Client: The target is the heat-inducible transcription repressor HrcA C-terminal domain-containing protein from the Parcubacteria group, possibly a single domain of it.

Target sequence: MLIIKMETRQQEILNLVIKEYSETAEPVGSQILVEKYKLDISPAPVRMEMVELSEGGYLNQPYTSAGRVPTDKAYRFFVDQLPPGQSFRQ

Starting nanobody: QVQLQESGGGLVQPGGSLRLSCAASGFTSNTLYMSWVRQAPGEGREWVSGIIIPTGSTDYADSVKGRFTIARDNVKNTLYLLMDSLKSDDTAVYYCAKLYLEEYGGSFPIKVSWGQGTQVTVSS

The predicted pose of the binder on its target:
């Protein structure tokens, strides 16, 4: 099992995949992220980060040549980062 | 500011059923995901179930599959957890969590809101 610490760039890309998916419900490609959100990098590096996110289980490619969709692990990653507000010592 | 309020917990015998509700107040555009998370005394949090908002796709922890059902009423902005065939191991405080987007400074940070929890106790 590969344990991957989420890099700042990877988390930014994951956030944008989730945002785009929340609006379209369609698999997300690197080119649309670069163009729509005006990223300072070309699609190839973005695609490489998306492949790494997929290897980590945060994204999935539903068909050959499709873009990526967020997995349940991606949403759970964000939920797991913050404890419930029920701590008496908050 | 988004607030979540759980209800429907209580004391129930093994094999019994409960329905938990989580009412969301405030404006809730850009909701990404809602889930139930539970915490038994002296233990860590356990994810129970979640629903991905764009698609309605649901998933469950292995420990509750076939016994629990998550559902969302988009009109009432309310999340439900239908719990059947309850076991003593299901005793916990159950929290509702909501994941949402917020636009800040040209970025889109993902935020989490939590309810205050509702106690479920399964005991003979």

Consultant: All the structures and binding effects discussed here are computed predictions, and none is a measurement.

Client: Numbering each chain sequentially, the first candidate is Phe108→Tyr in the binder's CDR3. The phenylalanine rests against the target's Leu16, Lys19 and Tyr37, with a backbone hydrogen bond to Asn15. What happens?

Consultant: It ranks about level with the starting design, which remains the incumbent. The pose shifts, but tyrosine keeps the same contacts, so its hydroxyl appears to add little.

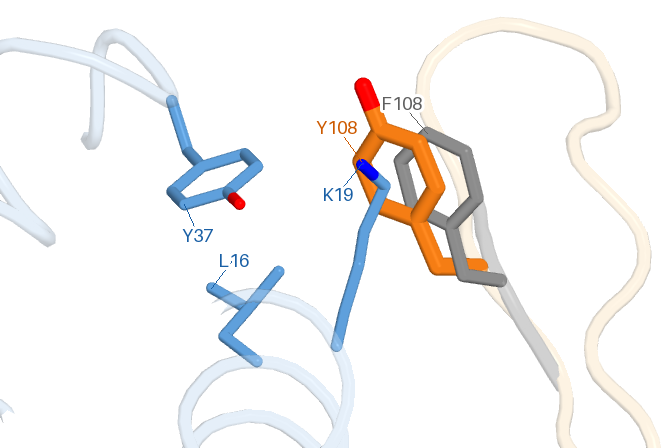
Phe108→Tyr beside target Leu16, Lys19 and Tyr37, with the old side chain gray, the new one orange and target residues blue. These views use one predicted model apiece and draw its polar contacts as dashes; the description keeps to bonds found in a majority of the models.

Client: And a larger ring against those same residues, Phe108→Trp?

Consultant: The ranking hardly moves, and phenylalanine stays. Tryptophan retains only the contact with target Lys19, suggesting that this design tolerates different aromatic rings here.

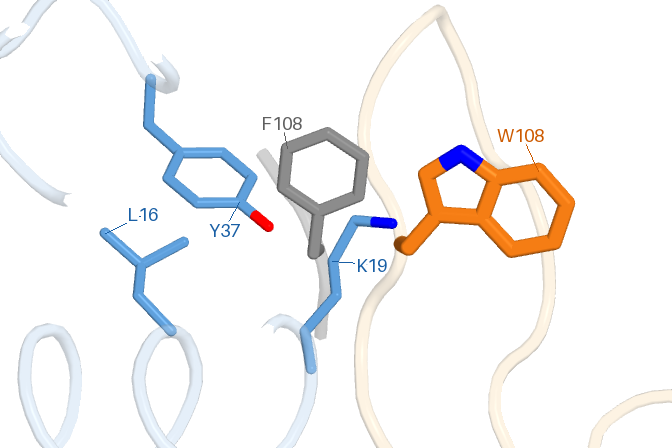
Phe108→Trp with target Leu16, Lys19 and Tyr37.

Client: In CDR2, Asp59 lies against the target's Asp72, another negative charge. How does Asp59→Phe fare?

Consultant: It ranks higher and becomes the incumbent. Phe59 still touches target Asp72, and the likely benefit is relief from charge repulsion. Elsewhere, binder Arg45 and Val112 gain contacts with target Leu82 and Phe78 respectively, while binder Trp114 leaves target Pro84.

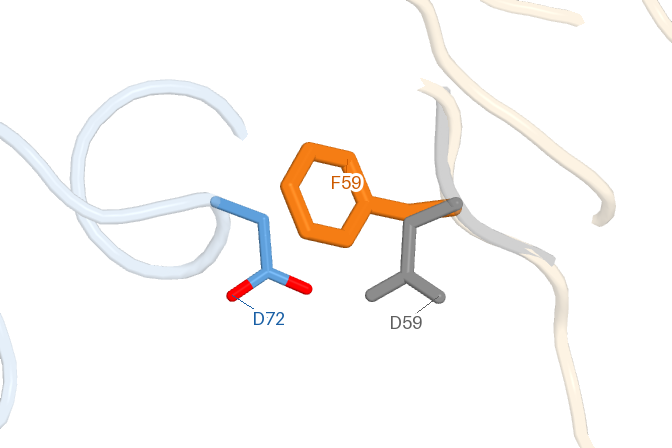
Asp59→Phe next to target Asp72.

Client: With Phe59 in place, what about Phe108→Tyr? The original ring still meets target Leu16, Lys19 and Tyr37.

Consultant: The two come out about even, so the incumbent stands. Tyrosine preserves those contacts and the backbone hydrogen bond to target Asn15.

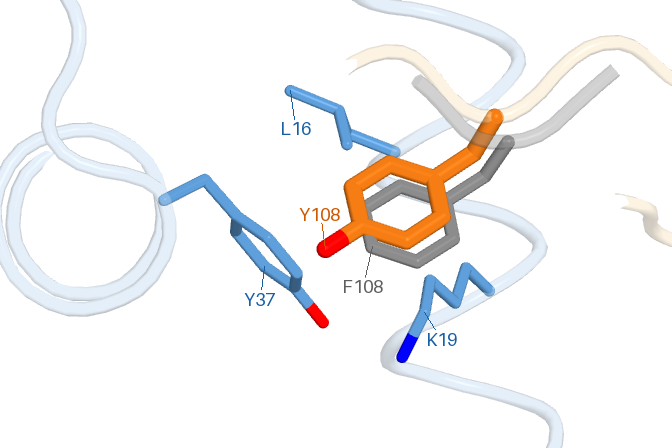
Phe108→Tyr among target Leu16, Lys19 and Tyr37.

Client: Its CDR3 neighbor Pro109 only grazes target Asn15. What does Pro109→Asn do?

Consultant: This candidate comes out ahead in the prediction, and Asn109 is carried forward with Phe59. The asparagine has no stable target contact, but binder Glu103 gains a salt bridge to target Lys19 while nearing the like-charged Glu23. Binder Phe108 trades its backbone bond to target Asn15 for packing and leaves Tyr37, and binder Arg45 loses its packing with target Leu82. Removing proline's constraint may let the loop settle differently.

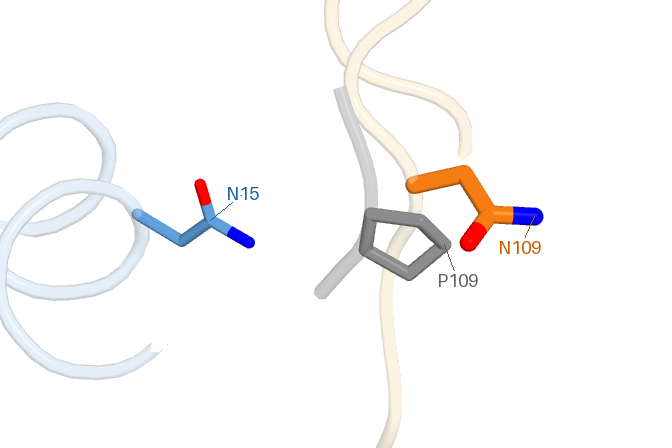
Pro109→Asn near target Asn15.

Client: Tyr33 in CDR1 sits against target Tyr75 and Val79. How does Tyr33→Arg compare?

Consultant: It ranks far lower. Arginine forms a salt bridge with target Asp72 and keeps Tyr75, but loses Val79. The charge pair apparently cannot replace a ring covering this hydrophobic stretch of helix.

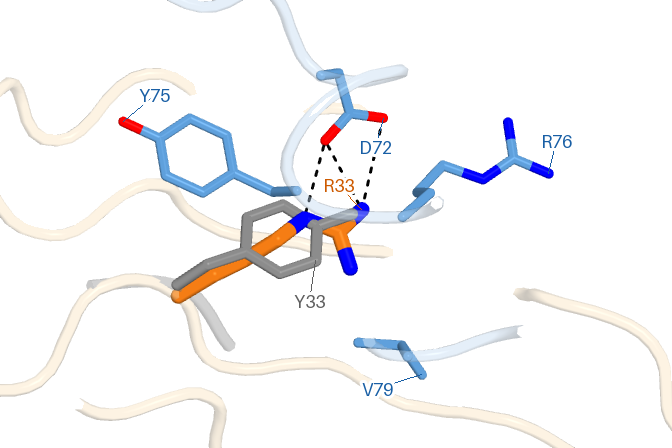
Tyr33→Arg with target Asp72, Tyr75, Arg76 and Val79.

Client: What about Leu101→Gln in CDR3, where the leucine just brushes target Lys19 and Ser22?

Consultant: That falls far behind in the prediction. Glutamine brushes the same residues, but binder Glu103 loses its salt bridge to target Lys19, and binder Leu99 loses target Val79. The leucine may support the loop's shape despite making little direct contact.

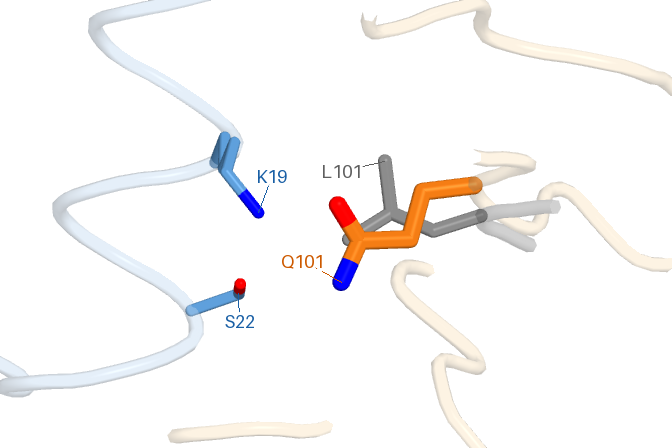
Leu101→Gln near target Lys19 and Ser22.

Client: Binder Phe108 now lies against target Asn15, Leu16 and Lys19. Where does Phe108→Leu land?

Consultant: Far lower than the incumbent. Leucine touches the same residues, so its partners alone don't explain the drop. Binder Leu99 loses target Val79, and the broad, flat ring may provide a fit that a branched chain lacks.

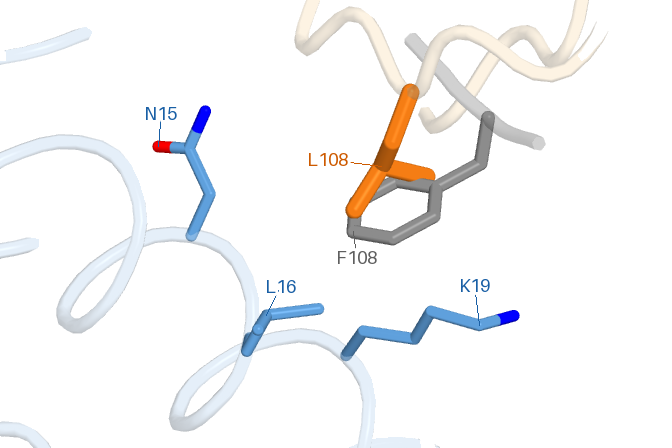
Phe108→Leu against target Asn15, Leu16 and Lys19.

Client: Leu32 in CDR1 contacts target Ile18. What comes of Leu32→Asn?

Consultant: The candidate ranks lower. Asparagine only skims target Ile18, Ser22 and Tyr75, probably giving up a useful hydrophobic contact with the isoleucine.

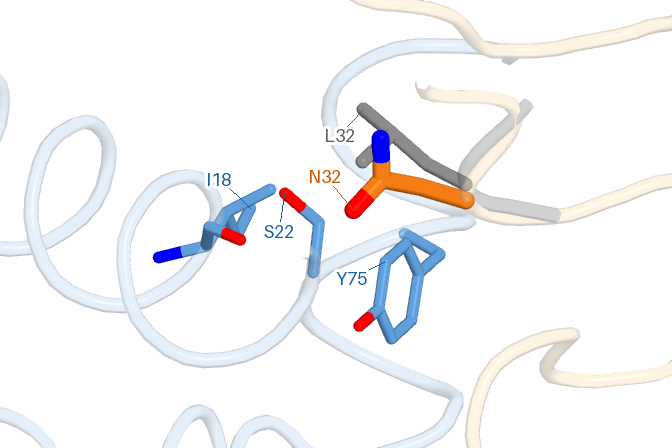
Leu32→Asn with target Ile18, Ser22 and Tyr75.

Client: Leu99 in CDR3 nestles among target Tyr75, Phe78 and Val79. And Leu99→Val?

Consultant: It is roughly a tie, so leucine is retained. Valine reaches only target Phe78, which binder Val112 now also touches. A smaller nonpolar residue seems acceptable, perhaps because that extra contact compensates.

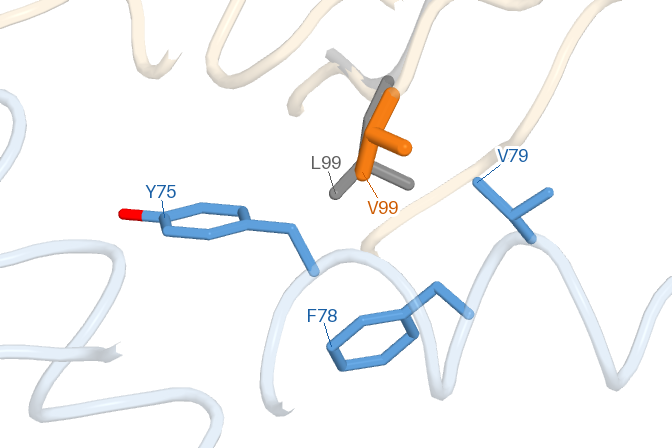
Leu99→Val beside target Tyr75, Phe78 and Val79.

Client: How about Thr55→Val in CDR2, where threonine leans on target Tyr21?

Consultant: There is no appreciable change in rank, and the incumbent stays. Valine keeps target Tyr21 and adds Ala25, while binder Leu99 and Ile110 lose target Val79 and Ile18 respectively. Gains and losses may cancel.

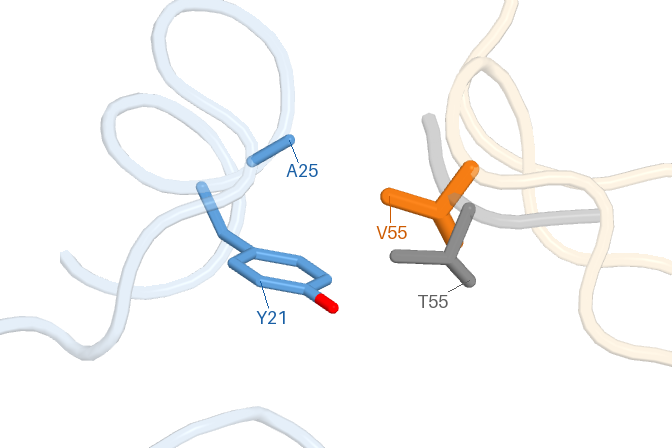
Thr55→Val with target Tyr21 and Ala25.

Client: Back at binder Leu99, with its contacts to target Tyr75, Phe78 and Val79, what does Leu99→His give?

Consultant: A much lower ranking. Histidine touches only target Phe78, and binder Tyr33 loses target Val79. Valine has the same reduced reach without the penalty, so histidine's polarity or shape is the likelier problem in this greasy patch.

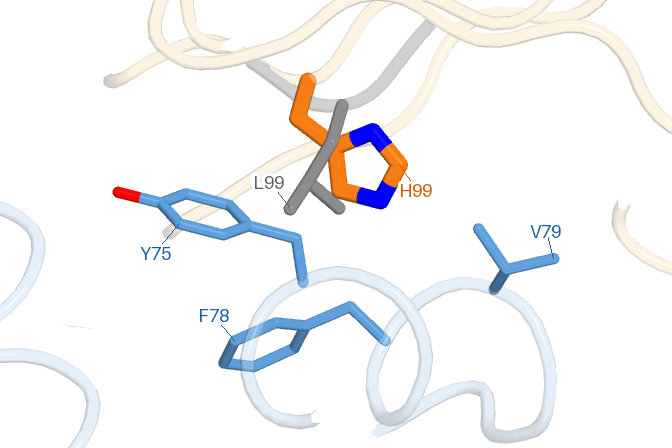
Leu99→His among target Tyr75, Phe78 and Val79.

Client: Ala97, at the base of CDR3, is only just in reach of target Val79. What about Ala97→Val?

Consultant: It comes out about level and is not adopted. Valine makes fuller contact with target Val79, but binder Leu99 loses that residue, so the substitution seems to exchange one contact for another.

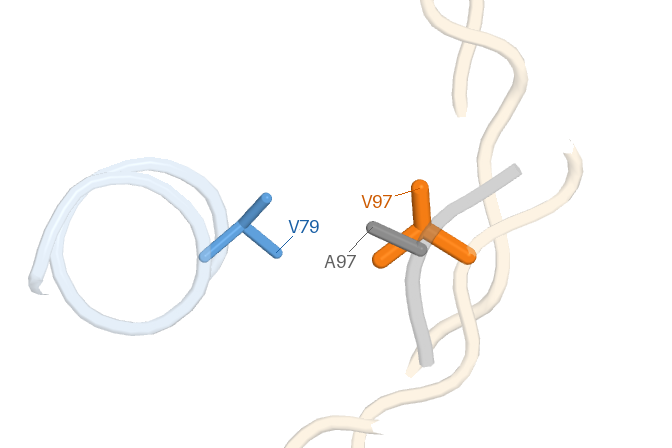
Ala97→Val next to target Val79.

Client: Ile110 in CDR3 spans target Asn15, Ile18 and Phe78. How does Ile110→Pro do?

Consultant: The prediction puts it far behind. Proline keeps target Asn15 and Phe78 but loses Ile18, the pose shifts, and binder Glu103 no longer pairs with target Lys19. Shorter reach and a constrained backbone could both contribute.

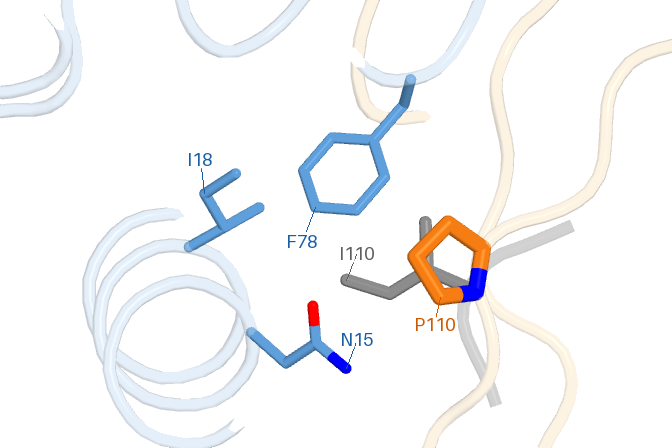
Ile110→Pro with target Asn15, Ile18 and Phe78.

Client: And Leu32→Gly, at the binder position that touches target Ile18?

Consultant: It ranks lower. Glycine makes no lasting target contact, and binder Leu99 loses target Val79. Together with the asparagine result, this suggests that position 32 needs some hydrophobic bulk.

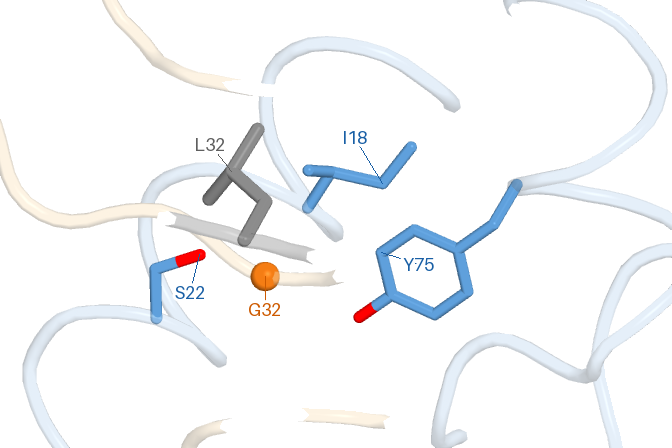
Leu32→Gly near target Ile18, Ser22 and Tyr75.

Client: What does Phe108→Tyr do in the binder carrying Asn109, where phenylalanine meets target Asn15, Leu16 and Lys19?

Consultant: Here it comes out behind. Tyrosine touches target Lys19 and Tyr37, leaving Asn15 and Leu16, and the salt bridge from binder Glu103 disappears. The loop with Asn109 may accommodate the hydroxyl less easily, so a substitution that is neutral in one design can be costly in another.

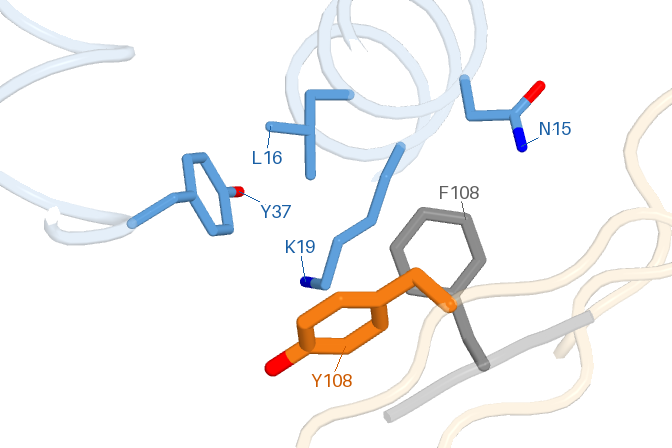
Phe108→Tyr with target Asn15, Leu16, Lys19 and Tyr37.

Client: How does Tyr33→Val fare, replacing the binder's ring against target Tyr75 and Val79?

Consultant: It ranks far lower. Valine holds only target Tyr75, and binder Trp114 also loses target Val79. With arginine behind as well, the site appears to call for tyrosine's size and aromatic surface.

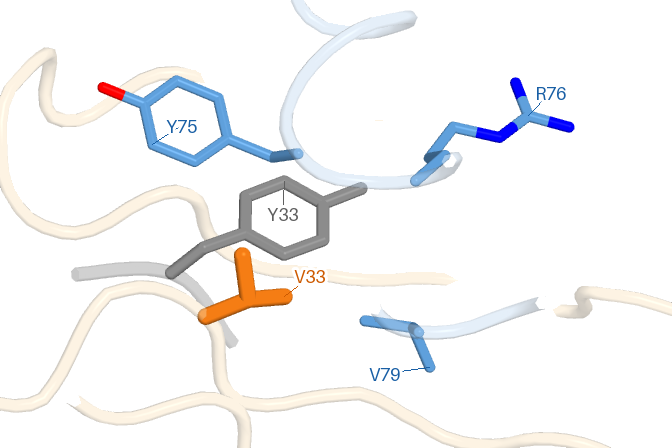
Tyr33→Val beside target Tyr75, Arg76 and Val79.

Client: What about Phe108→Asn, where the binder's ring meets target Asn15, Leu16 and Lys19?

Consultant: That candidate falls behind the incumbent. Asparagine hydrogen-bonds to target Asn15, but the ring's packing and binder Glu103's salt bridge are gone, which probably outweighs the new bond. The contacts don't explain why leucine suffers more.

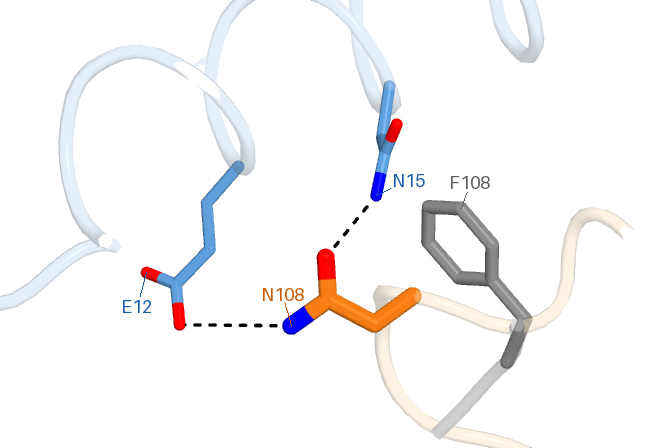
Phe108→Asn near target Glu12 and Asn15, with the old binder overlaid on the new pose.

Client: And Ile110→Trp, where the binder's isoleucine touches target Asn15, Ile18 and Phe78?

Consultant: It comes out far behind in the prediction. Tryptophan keeps target Asn15 and Ile18 and adds a hydrogen bond to Asn15, but loses Phe78. Binder Leu32 leaves target Ile18, while binder Tyr33 and Trp47 gain contacts with target Asp72. The bulky ring likely disturbs a close hydrophobic fit.

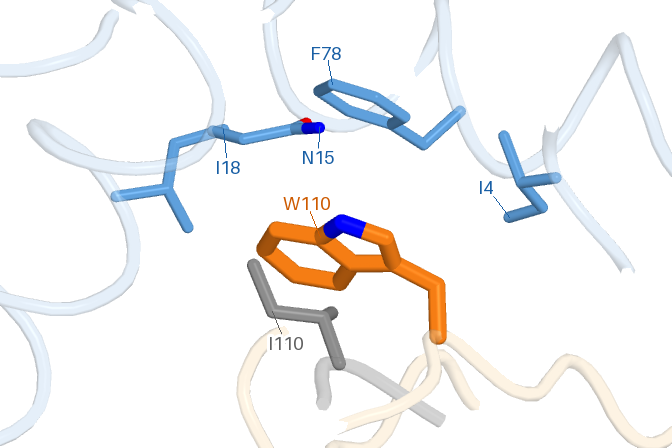
Ile110→Trp with target Ile4, Asn15, Ile18 and Phe78.

Client: Which design is best overall?

Consultant: The one carrying Asp59→Phe/Pro109→Asn. It ranks far higher than the start, and its interface is predicted with confidence.

Final sequence: QVQLQESGGGLVQPGGSLRLSCAASGFTSNTLYMSWVRQAPGEGREWVSGIIIPTGSTFYADSVKGRFTIARDNVKNTLYLLMDSLKSDDTAVYYCAKLYLEEYGGSFNIKVSWGQGTQVTVSS

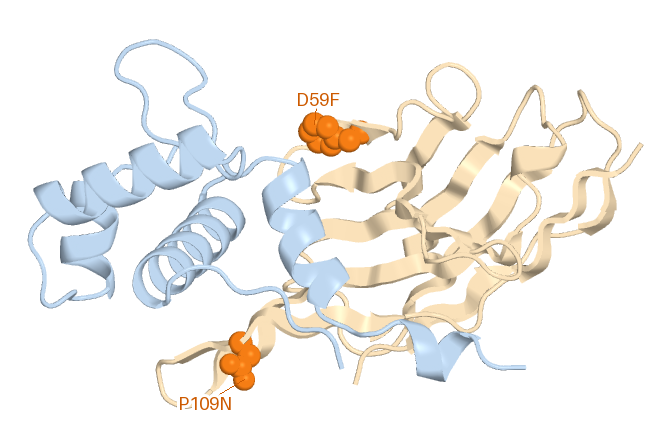
The whole final complex, with the target pale blue, the binder pale orange and the Asp59→Phe/Pro109→Asn side chains as orange spheres.

Client: So what does this target want from a binder?

Consultant: The predictions favor well-fitted nonpolar side chains over the target's helical residues Ile18, Tyr75, Phe78 and Val79. On the binder, that means leucine at 32, tyrosine at 33, leucine or valine at 99, and isoleucine at 110. Once Asn109 is present, phenylalanine is the best residue tried at 108, facing target Asn15, Leu16 and Lys19.

They also favor uncharged phenylalanine over aspartate at binder position 59, opposite target Asp72. Binder Leu101 and Asn109 seem to matter indirectly, perhaps by shaping CDR3 so that its Glu103 can reach target Lys19.

For predicted binding, avoid a negative charge at binder position 59, the polar replacements tried at 32, 99 and 101, glycine at 32, loss of the ring at 33 or 108, and proline or tryptophan at 110. In these candidates, a new hydrogen bond or salt bridge does not make up for lost hydrophobic fit.